# Side-chain chemistry at the interface of a minibinder and an Hpt domain

The chosen site on this Hpt domain-containing protein from Arthrobacter poses a problem of mixed chemistry. Its helices present nonpolar side chains among arginines and glutamates, with a loop alongside, so a binder must cover greasy surface while accommodating charges of both signs. All structures and effects on binding described here came from computational prediction, and none was measured.

Target sequence: MQQPILDRAAFSRLVTNLGSFERAASAVSDFTFRLDERILLIEHTVDGSDDHAWRSAVQGLRTAAATAGAGRIAATAAMLLEPGARDAHTARGLIDQLRSDGRVFTLAHSALREELAFASELTSRRRP

Starting binder, 71 residues: DDDDDDIEDSAIYEYKRDKFRELNRLLEQLANADDPEEKEEIIKQIEDVIKDLGNPELASQFEEVIEALRN

Predicted structure:
């Protein structure tokens, strides 16, 4: 089963858990803002000798992505935690996928925010 | 009396909402596409939707998506 770029149910849970659309959107925006930093940390640690630092960086991304509703990113991070994924060729391919999926997710979230904002304006419109 | 303004706003909001729903559908299709010709077809459709929206930030974000996919 292919994980979605943007898990709309996860975003709905964020709205419920954080108490507002604005707080949920802010949390996801924070995730997208920090995504490149997280990916750079994974790249920096993949060639190093500290396996714990690398696994911690990947687990941090996986958790943040799952919370933000970035299903494909979370799935790719899970693949990086599998035995043998730290191989230079395999890891580079998965990291490249994280970058492209990150760009797609950021756009998908922007589009979802606009969709829901216009839907909200429609429901708040006073009928004649 | 603002009833005419409300009707025009509703039509614009419905158009925008529907265009963003289409954009999200196309982005999921793009992510699931494996064939380069299929990807290019979907990219053209996304470009058309973003052009119809007249949203320069989305256009810029999509340029980043295209660059990432073609590397």
């Amino acid at each position: 089963m292919q994980q979605p770029i943007l898990d709309r149910a996860a975003f709905s849970r964020l709205v419920t858990n954080l108490g507002s659309f604005e707080r949920a959107a802010s949390a996801v925006s924070d995730f997208t803002f920090r995504l490149d930093e997280r990916i750079l940390l994974i790249e920096h640690t993949v060639d190093g000798s500290d396996d714990h630092a690398w696994r911690s960086a990947v687990q941090g991304l996986r958790t943040a992505a799952a919370t933000a509703g970035a299903g494909r990113i979370a799935a790719t991070a899970a693949m990086l935690l599998e035995p043998g994924a730290r191989d230079a060729h395999t890891a580079r391919g998965l990291i490249d996928q994280l970058r492209s999926d990150g760009r797609v997710f950021t756009l998908a979230h922007s589009a979802l925010r606009e969709e829901l904002a216009f839907a909200s304006e429609l429901t708040s419109r006073r009928r004649p | 009396d603002d009833d005419d303004d409300d009707i025009e706003d509703s039509a614009i909001y419905e158009y925008k909402r529907d265009k963003f729903r289409e954009l999200n559908r196309l982005l999921e299709q793009l992510a699931n596409a494996d064939d380069p010709e299929e990807k290019e077809e979907i990219i053209k459709q996304i470009e058309d939707v973003i052009k119809d929206l007249g949203n320069p930030e989305l256009a810029s974000q999509f340029e980043e998506v295209i660059e990432a996919l073609r590397n």

The binder's first helix ran along the target from Arg125 to the loop around Ile5, while its third helix lay against target Ser100 to Ser110. Each design was built on the best design so far and compared with it. Swapped residues always belong to the binder.

## 1. p.Leu69Val

Leu69, in the third helix, only grazed target Ser100. With valine there, engagement was predicted to be enhanced, and the swap was carried forward. Val69 brushed target Ser100 and Val104, contacts too faint to explain the gain.

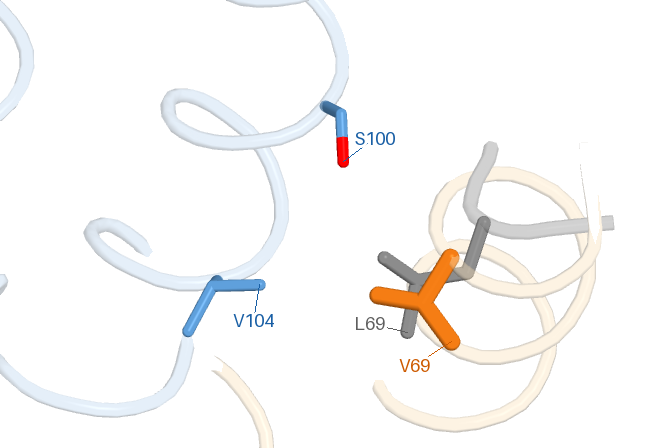
The p.Leu69Val swap beside target Ser100 and Val104, with the old side chain gray, the new one orange and target residues blue. Here and below, any dashes link polar atoms that lie close in one sampled model; only those that persist from model to model count as bonds in the text.

## 2. p.Lys16Leu

Lys16, in the first helix, rested against target Phe118. The predicted effect of leucine was to weaken binding. Leu16 still met Phe118, but binder Tyr13, Glu14 and Arg17 lost contact with target Arg125, Leu122 and Ala119, respectively. A shorter, branched side chain may have seated the helix less well.

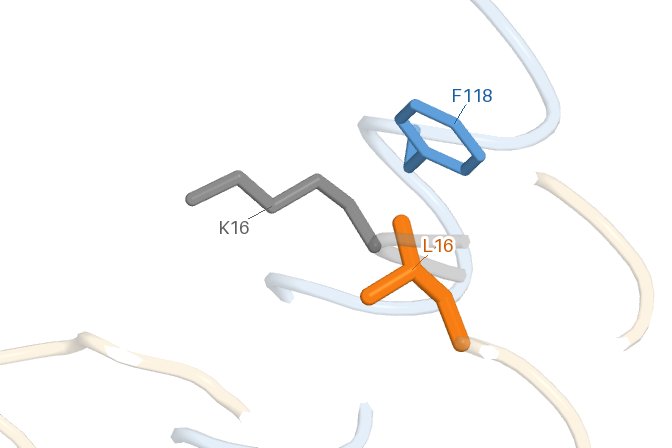
The p.Lys16Leu swap with target Phe118.

## 3. p.Glu14Arg

Glu14, in the first helix, touched target Leu122 and formed a salt bridge with target Arg126. Arginine at this position was predicted to impair binding. Arg14 found no steady partner, and neighboring contacts rearranged. Reversing the charge near the target's arginines probably replaced attraction with repulsion.

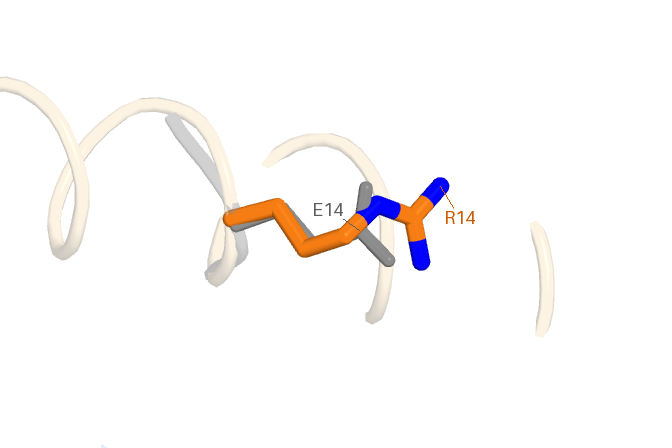
The p.Glu14Arg swap, with the old binder laid onto the new pose and no target residue near enough to draw.

## 4. p.Asp9Pro/p.Tyr13Thr

Early in the first helix, Asp9 formed a salt bridge with target Arg125, and Tyr13 lay against target Phe118, Glu121, Leu122 and Arg125. The modelled interaction gained strength, and both swaps were retained. Thr13 kept all but the Arg125 contact, Pro9 scarcely reached that arginine, and binder Gln61 gained a hydrogen bond to target Ser110. The salt bridge and aromatic ring thus seemed dispensable, although neither swap could be credited alone.

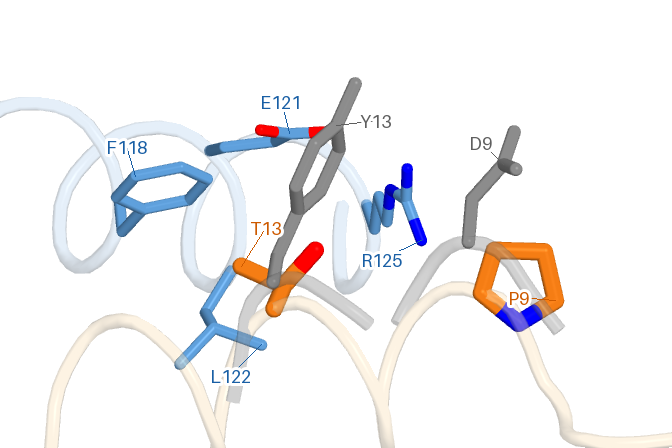
The p.Asp9Pro/p.Tyr13Thr swaps with target Phe118, Glu121, Leu122 and Arg125.

## 5. p.Phe20Ala

Phe20, midway along the first helix, covered target Ala111, Glu114, Glu115 and Phe118. The alanine variant roughly matched the best design so far in predicted binding and was not adopted. Ala20 touched only the glutamates, but binder Arg17 reached target Phe118, and binder Asn24 and Asn55 gained hydrogen bonds to the target's Ala108 backbone and Glu114, respectively. These may have compensated for the ring.

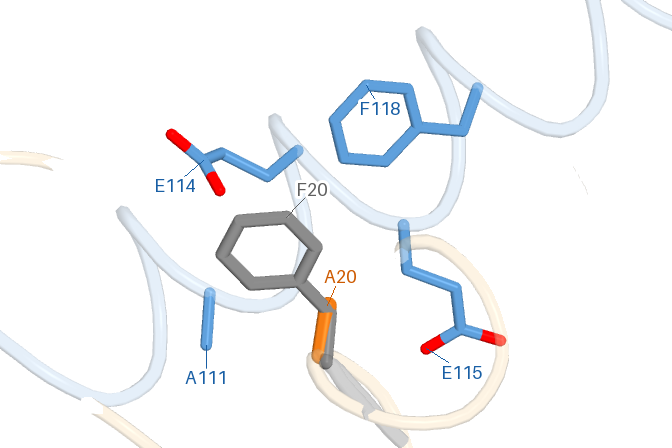
The p.Phe20Ala swap with target Ala111, Glu114, Glu115 and Phe118.

## 6. p.Lys16Glu/p.Glu28Asp/p.Val65Ile/p.Ala68Gly

Lys16 touched target Phe118, while Glu28, late in the first helix, lay against the target loop and hydrogen-bonded to its Ile5 and Leu6 backbone. In the third helix, Val65 met target Arg103, Val104 and Leu107, and Ala68 met target Ser100 and Arg103. With these swaps, engagement was expected to be impaired. Glu16 and Ile65 kept their partners, but the shorter Asp28 reached only Ile5, Gly68 barely met Ser100, and binder Glu64 lost its salt bridge to Arg103. Both regions may have contributed.

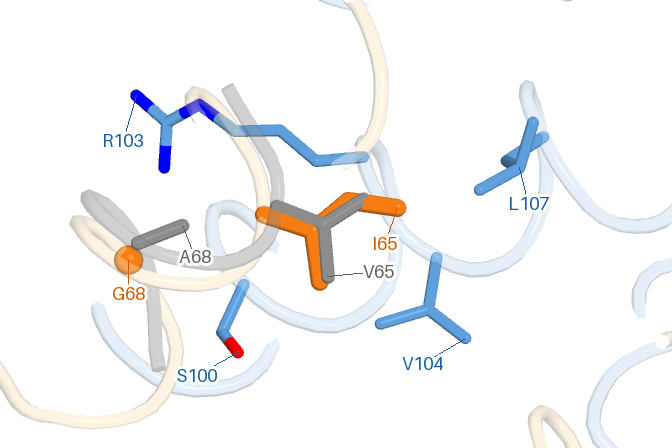
The p.Val65Ile/p.Ala68Gly swaps with target Ser100, Arg103, Val104 and Leu107.

## 7. p.Ser10Asp/p.Arg17Ile/p.Phe20Met/p.Asn24Asp

Along the first helix, Ser10 grazed target Leu122, Arg17 lay on target Ala119 and Leu122, Phe20 covered its central patch, and Asn24 skimmed target Ala108, Ala111, Leu112 and Glu115. Predicted binding became neither clearly stronger nor weaker, and the swaps were dropped. Asp10 formed salt bridges with target Arg125 and Arg126, and Ile17 traded Leu122 for target Phe118, which Met20 no longer reached. Asp24 grazed only Ala108. Gains and losses may have cancelled.

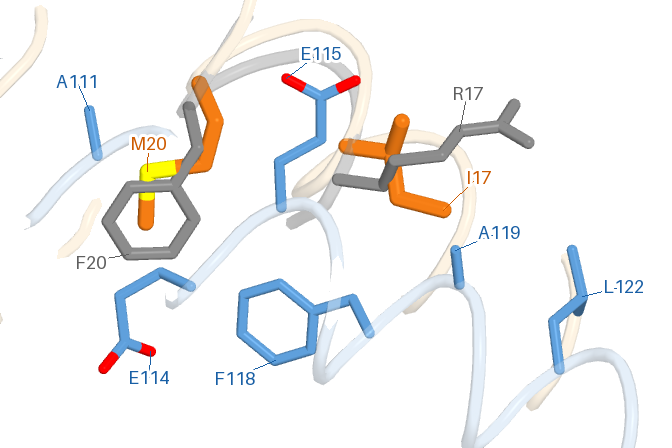
The p.Arg17Ile/p.Phe20Met swaps with target Ala111, Glu114, Glu115, Phe118, Ala119 and Leu122.

## 8. p.Arg17Ile/p.Val65Lys

Arg17 touched target Ala119 and Leu122, and Val65 sat against target Arg103, Val104 and Leu107. Together, the swaps impaired modelled binding. Ile17 behaved as before, whereas Lys65 traded Val104 for target Thr106, and binder Glu64 lost its salt bridge to Arg103. Since Ile17 had been tolerated in design 7, a positive charge beside Arg103 was the likelier, though unproven, cause.

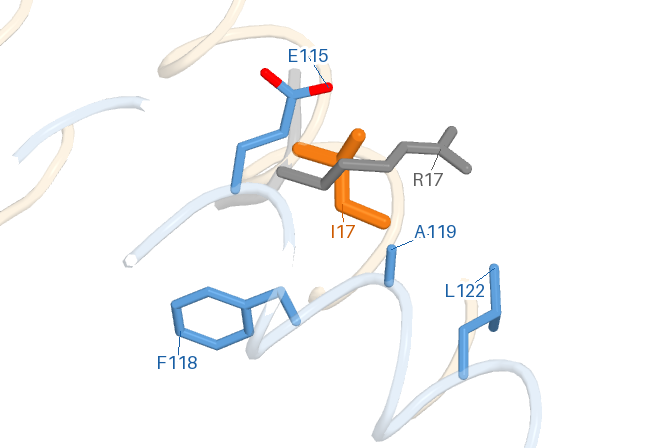
The p.Arg17Ile swap with target Glu115, Phe118, Ala119 and Leu122.

## 9. p.Glu14Met/p.Glu28Leu/p.Gln61Leu/p.Ala68Ser

Glu14 touched target Leu122, and Glu28 held the target loop. In the third helix, Gln61 met target Leu107 and hydrogen-bonded to target Ser110, while Ala68 met target Ser100 and Arg103. The predicted interaction lost a great deal of strength. Ser68 kept its partners, but Met14 had no steady contact, and Leu28 and Leu61 retained only packing against target Ile5 and Leu107, respectively. Nonpolar side chains could not make the former hydrogen bonds, which probably contributed.

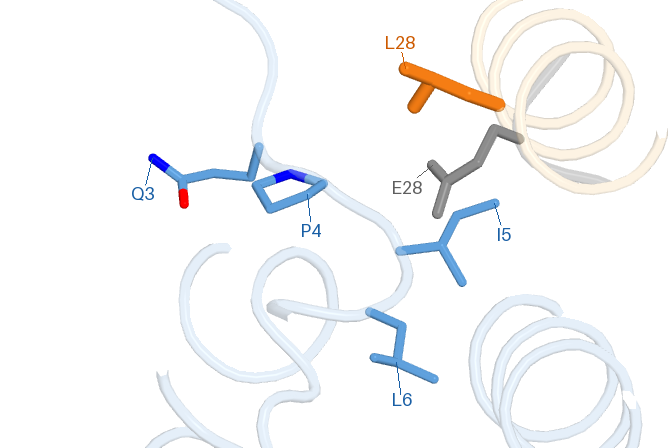
The p.Glu28Leu swap with target Gln3, Pro4, Ile5 and Leu6.

## 10. p.Glu14Asp/p.Leu23Val/p.Asn24Ser/p.Leu27Val

In the first helix, Glu14 touched target Leu122, Leu23 touched target Ala111, Asn24 skimmed the surface around Ala111, and Leu27 met target Val104, Leu107 and Ala108. This variant underperformed the best design so far in predicted binding. Asp14 and Val23 kept their partners, Ser24 made only faint contact, and Val27 retained Leu107 alone. Shortening several side chains together, with nothing enlarged nearby, may have loosened the fit.

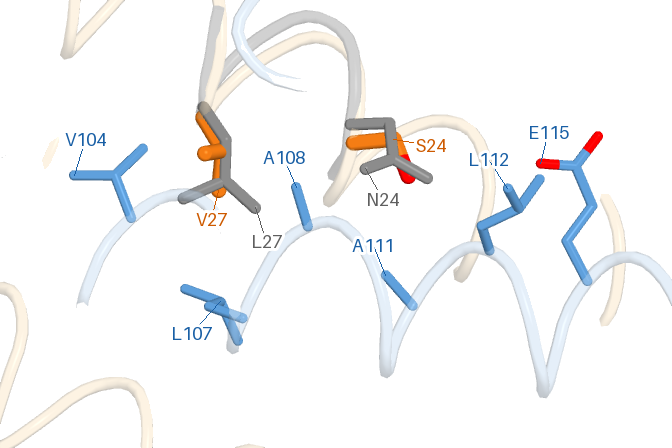
The p.Asn24Ser/p.Leu27Val swaps with target Val104, Leu107, Ala108, Ala111 and Leu112.

## 11. p.Gln61His/p.Val69Tyr

Gln61 touched target Leu107 and hydrogen-bonded to target Ser110, while Val69 brushed target Ser100 and Val104. With both swaps, engagement was predicted to suffer. His61 lay on target Thr106 and Leu107 without the hydrogen bond, Tyr69 pressed on Val104, and binder Ala68 lost target Arg103. The bulkier rings perhaps unsettled the third helix.

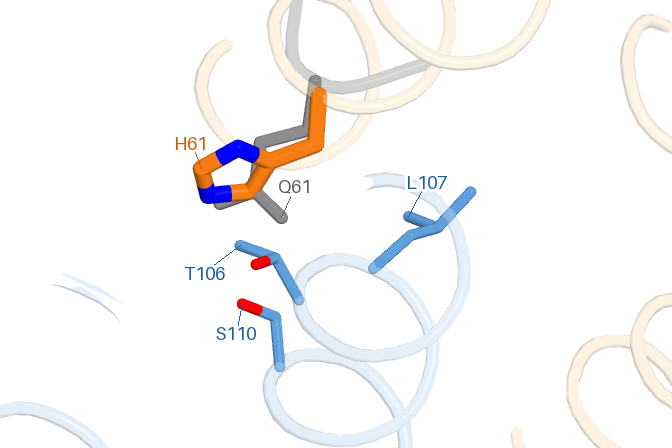
The p.Gln61His swap with target Thr106, Leu107 and Ser110.

## 12. p.Pro9Tyr/p.Asn24Val

Pro9 scarcely reached target Arg125, and Asn24 made only glancing contacts around target Ala111. The expected effect was to leave binding essentially unchanged, and neither swap was kept. Tyr9 hydrogen-bonded to target Glu121, and Val24 settled on the nonpolar Ala111 and Leu112. Binder Leu58 and Gln61, however, lost their hold on target Leu107 and Ser110, respectively, possibly offsetting those gains.

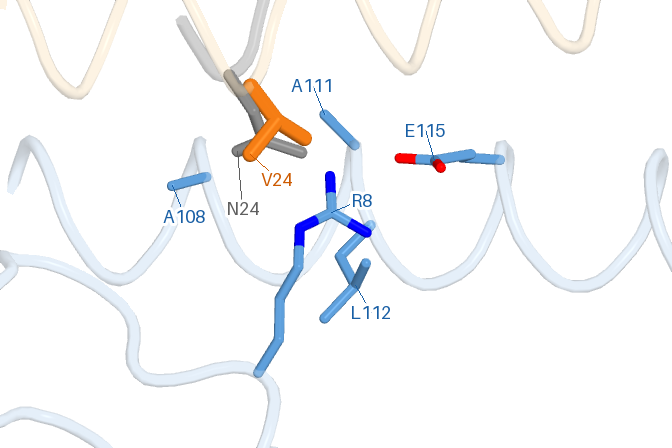
The p.Asn24Val swap with target Ala108, Ala111, Leu112 and Glu115.

## 13. p.Phe20Tyr/p.Glu28Gln/p.Ala31Asp/p.Asn32Ile

Phe20 covered the central patch, and Glu28 held the target loop. At the end of the first helix, Ala31 touched target Ile5 and Arg72, and both its backbone and Asn32 hydrogen-bonded to Arg72. These swaps weakened computed binding. Tyr20 kept the ring's contacts and Asp31 formed a salt bridge with Arg72, but Gln28 and Ile32 had no steady partners. The detachment of even glutamine suggested that the loop's backbone preferred a charged acceptor.

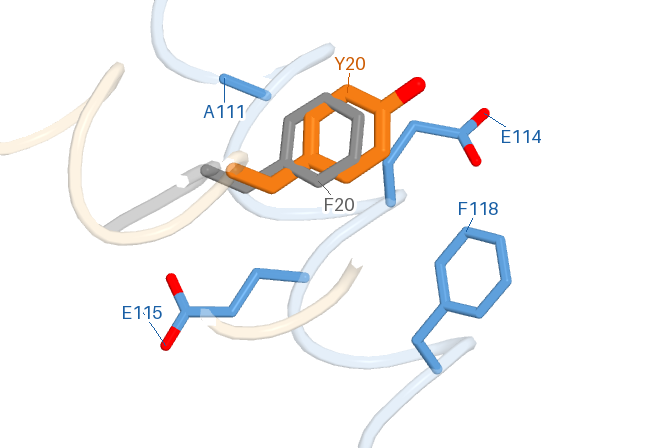
The p.Phe20Tyr swap with target Ala111, Glu114, Glu115 and Phe118.

## 14. p.Thr13Trp/p.Glu28Met/p.Leu58Met/p.Phe62Gly

Thr13 met target Phe118, Glu121 and Leu122, Glu28 held the target loop, and Leu58 and Phe62, in the third helix, lay on target Leu107. The modelled interaction lost strength. Trp13 added target Arg125 and Met58 added target Ser110, but Met28 touched the loop without hydrogen bonds, and Gly62 barely reached Leu107. Those losses, and glycine's tendency to destabilize helices, probably outweighed the additions.

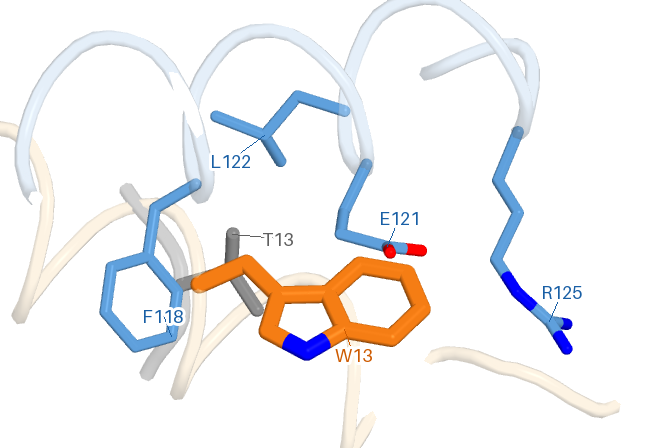
The p.Thr13Trp swap with target Phe118, Glu121, Leu122 and Arg125.

## 15. p.Ser10Ile/p.Glu14Arg/p.Phe20Ser/p.Leu27Arg

Ser10 grazed and Glu14 touched target Leu122, Phe20 covered the central patch, and Leu27 met target Val104, Leu107 and Ala108. This variant fell far behind the best design so far in predicted binding. It could not be placed reliably on the target, so no contacts could be interpreted. Arg14 had already been unfavorable alone, and Arg27 plausibly added a bulky charge against nonpolar surface.

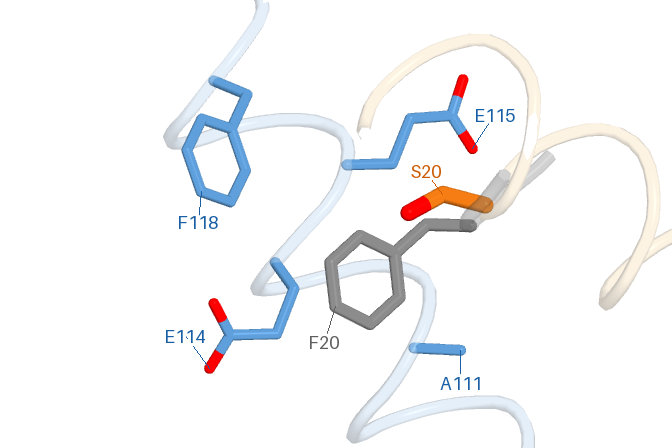
The p.Phe20Ser swap, laid onto the earlier design's pose, with target Ala111, Glu114, Glu115 and Phe118.

## 16. p.Glu14Tyr/p.Phe20Arg/p.Leu23Phe/p.Glu28Leu

Glu14 touched target Leu122, Phe20 and Leu23 shared target Ala111, and Glu28 held the target loop. With these swaps, engagement was expected to be severely impaired. The binder shifted, leaving Tyr14 and Phe23 without steady partners and Leu28 on target Leu112. Arg20 formed a salt bridge with target Glu114, but binder Thr13 and Lys16 left target Phe118. Added bulk and the lost loop anchor may have pushed the helix out of register.

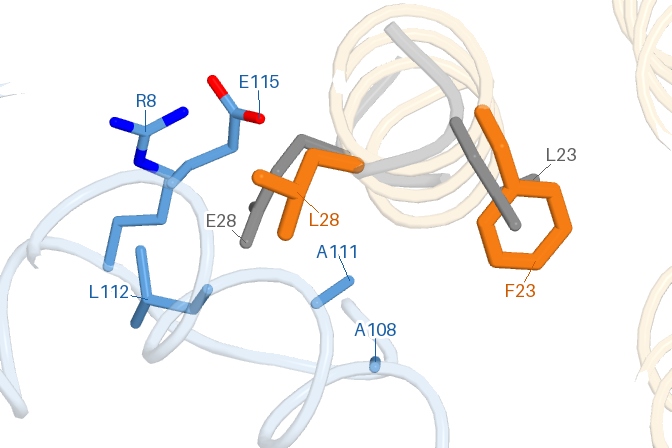
The p.Leu23Phe/p.Glu28Leu swaps, with the old binder laid onto the new pose, beside target Arg8, Ala108, Ala111, Leu112 and Glu115.

## 17. p.Phe20Ala/p.Asn24Ile/p.Leu27Ala/p.Ile46Met

Phe20 covered the central patch, Asn24 skimmed the surface beside it, and Leu27 met target Val104, Leu107 and Ala108. Ile46, in the second helix, had no steady target contact. These swaps improved predicted binding and were retained. Ile24 settled on target Ala111 and Leu112, Ala27 grazed Val104 and Ala108, and Met46 brushed Leu107. As in design 5, Ala20 touched target Glu114 and Glu115, while binder Arg17 reached target Phe118 and binder Asn55 hydrogen-bonded to Glu114. Because Ala20 alone had been neutral, the gain presumably involved the other swaps, perhaps through small residues letting a nonpolar one at position 24 sit snugly.

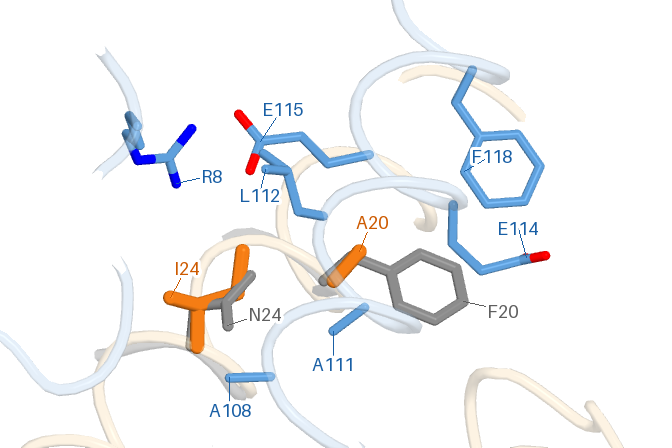
The p.Phe20Ala/p.Asn24Ile swaps with target Ala108, Ala111, Leu112, Glu114, Glu115 and Phe118.

## The resulting binder

Design 17 was the best overall, combining its swaps with those of designs 1 and 4. Its interface was modelled with confidence, and its predicted binding far exceeded that of the starting binder.

Final sequence: DDDDDDIEPSAITEYKRDKARELIRLAEQLANADDPEEKEEIIKQMEDVIKDLGNPELASQFEEVIEAVRN

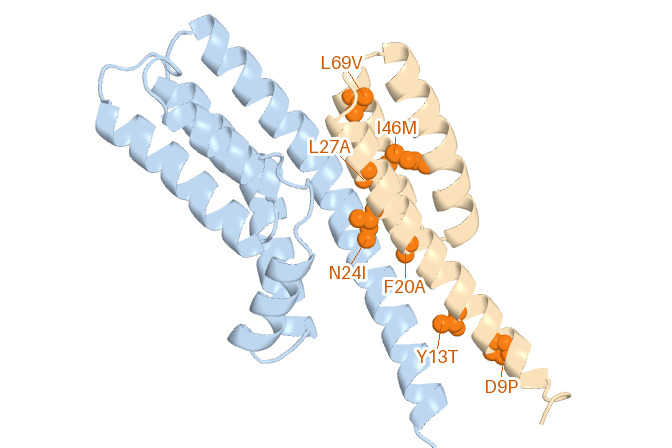
The final complex, with the target pale blue, the binder pale orange and side chains that differ from the start as orange spheres.

## What this target wants from a binder

The predictions favored a first helix with Thr13, Glu14, Lys16 and Arg17 around target Phe118 and Leu122, and Arg21 paired with target Glu115. In the middle, they favored nonpolar Leu23 and Ile24 over target Ala111 and Leu112, with alanines at 20 and 27, an arrangement supported as a combination. Further along, Glu28 bonded to the target loop's backbone, and Ala31 and Asn32 to target Arg72. The third helix supplied nonpolar Leu58, Phe62 and Val65 around target Leu107, Gln61 for target Ser110, and Glu64 and Ala68 for target Arg103.

The predictions disfavored arginine at 14 and leucine at 16, each tested alone. Every replacement of Glu14 or Glu28 accompanied weaker predicted binding, as did positive charge at 27 or 65 and glycine in the third helix, although most of this evidence came from combined swaps. Larger side chains and new salt bridges offered no reliable predicted gain.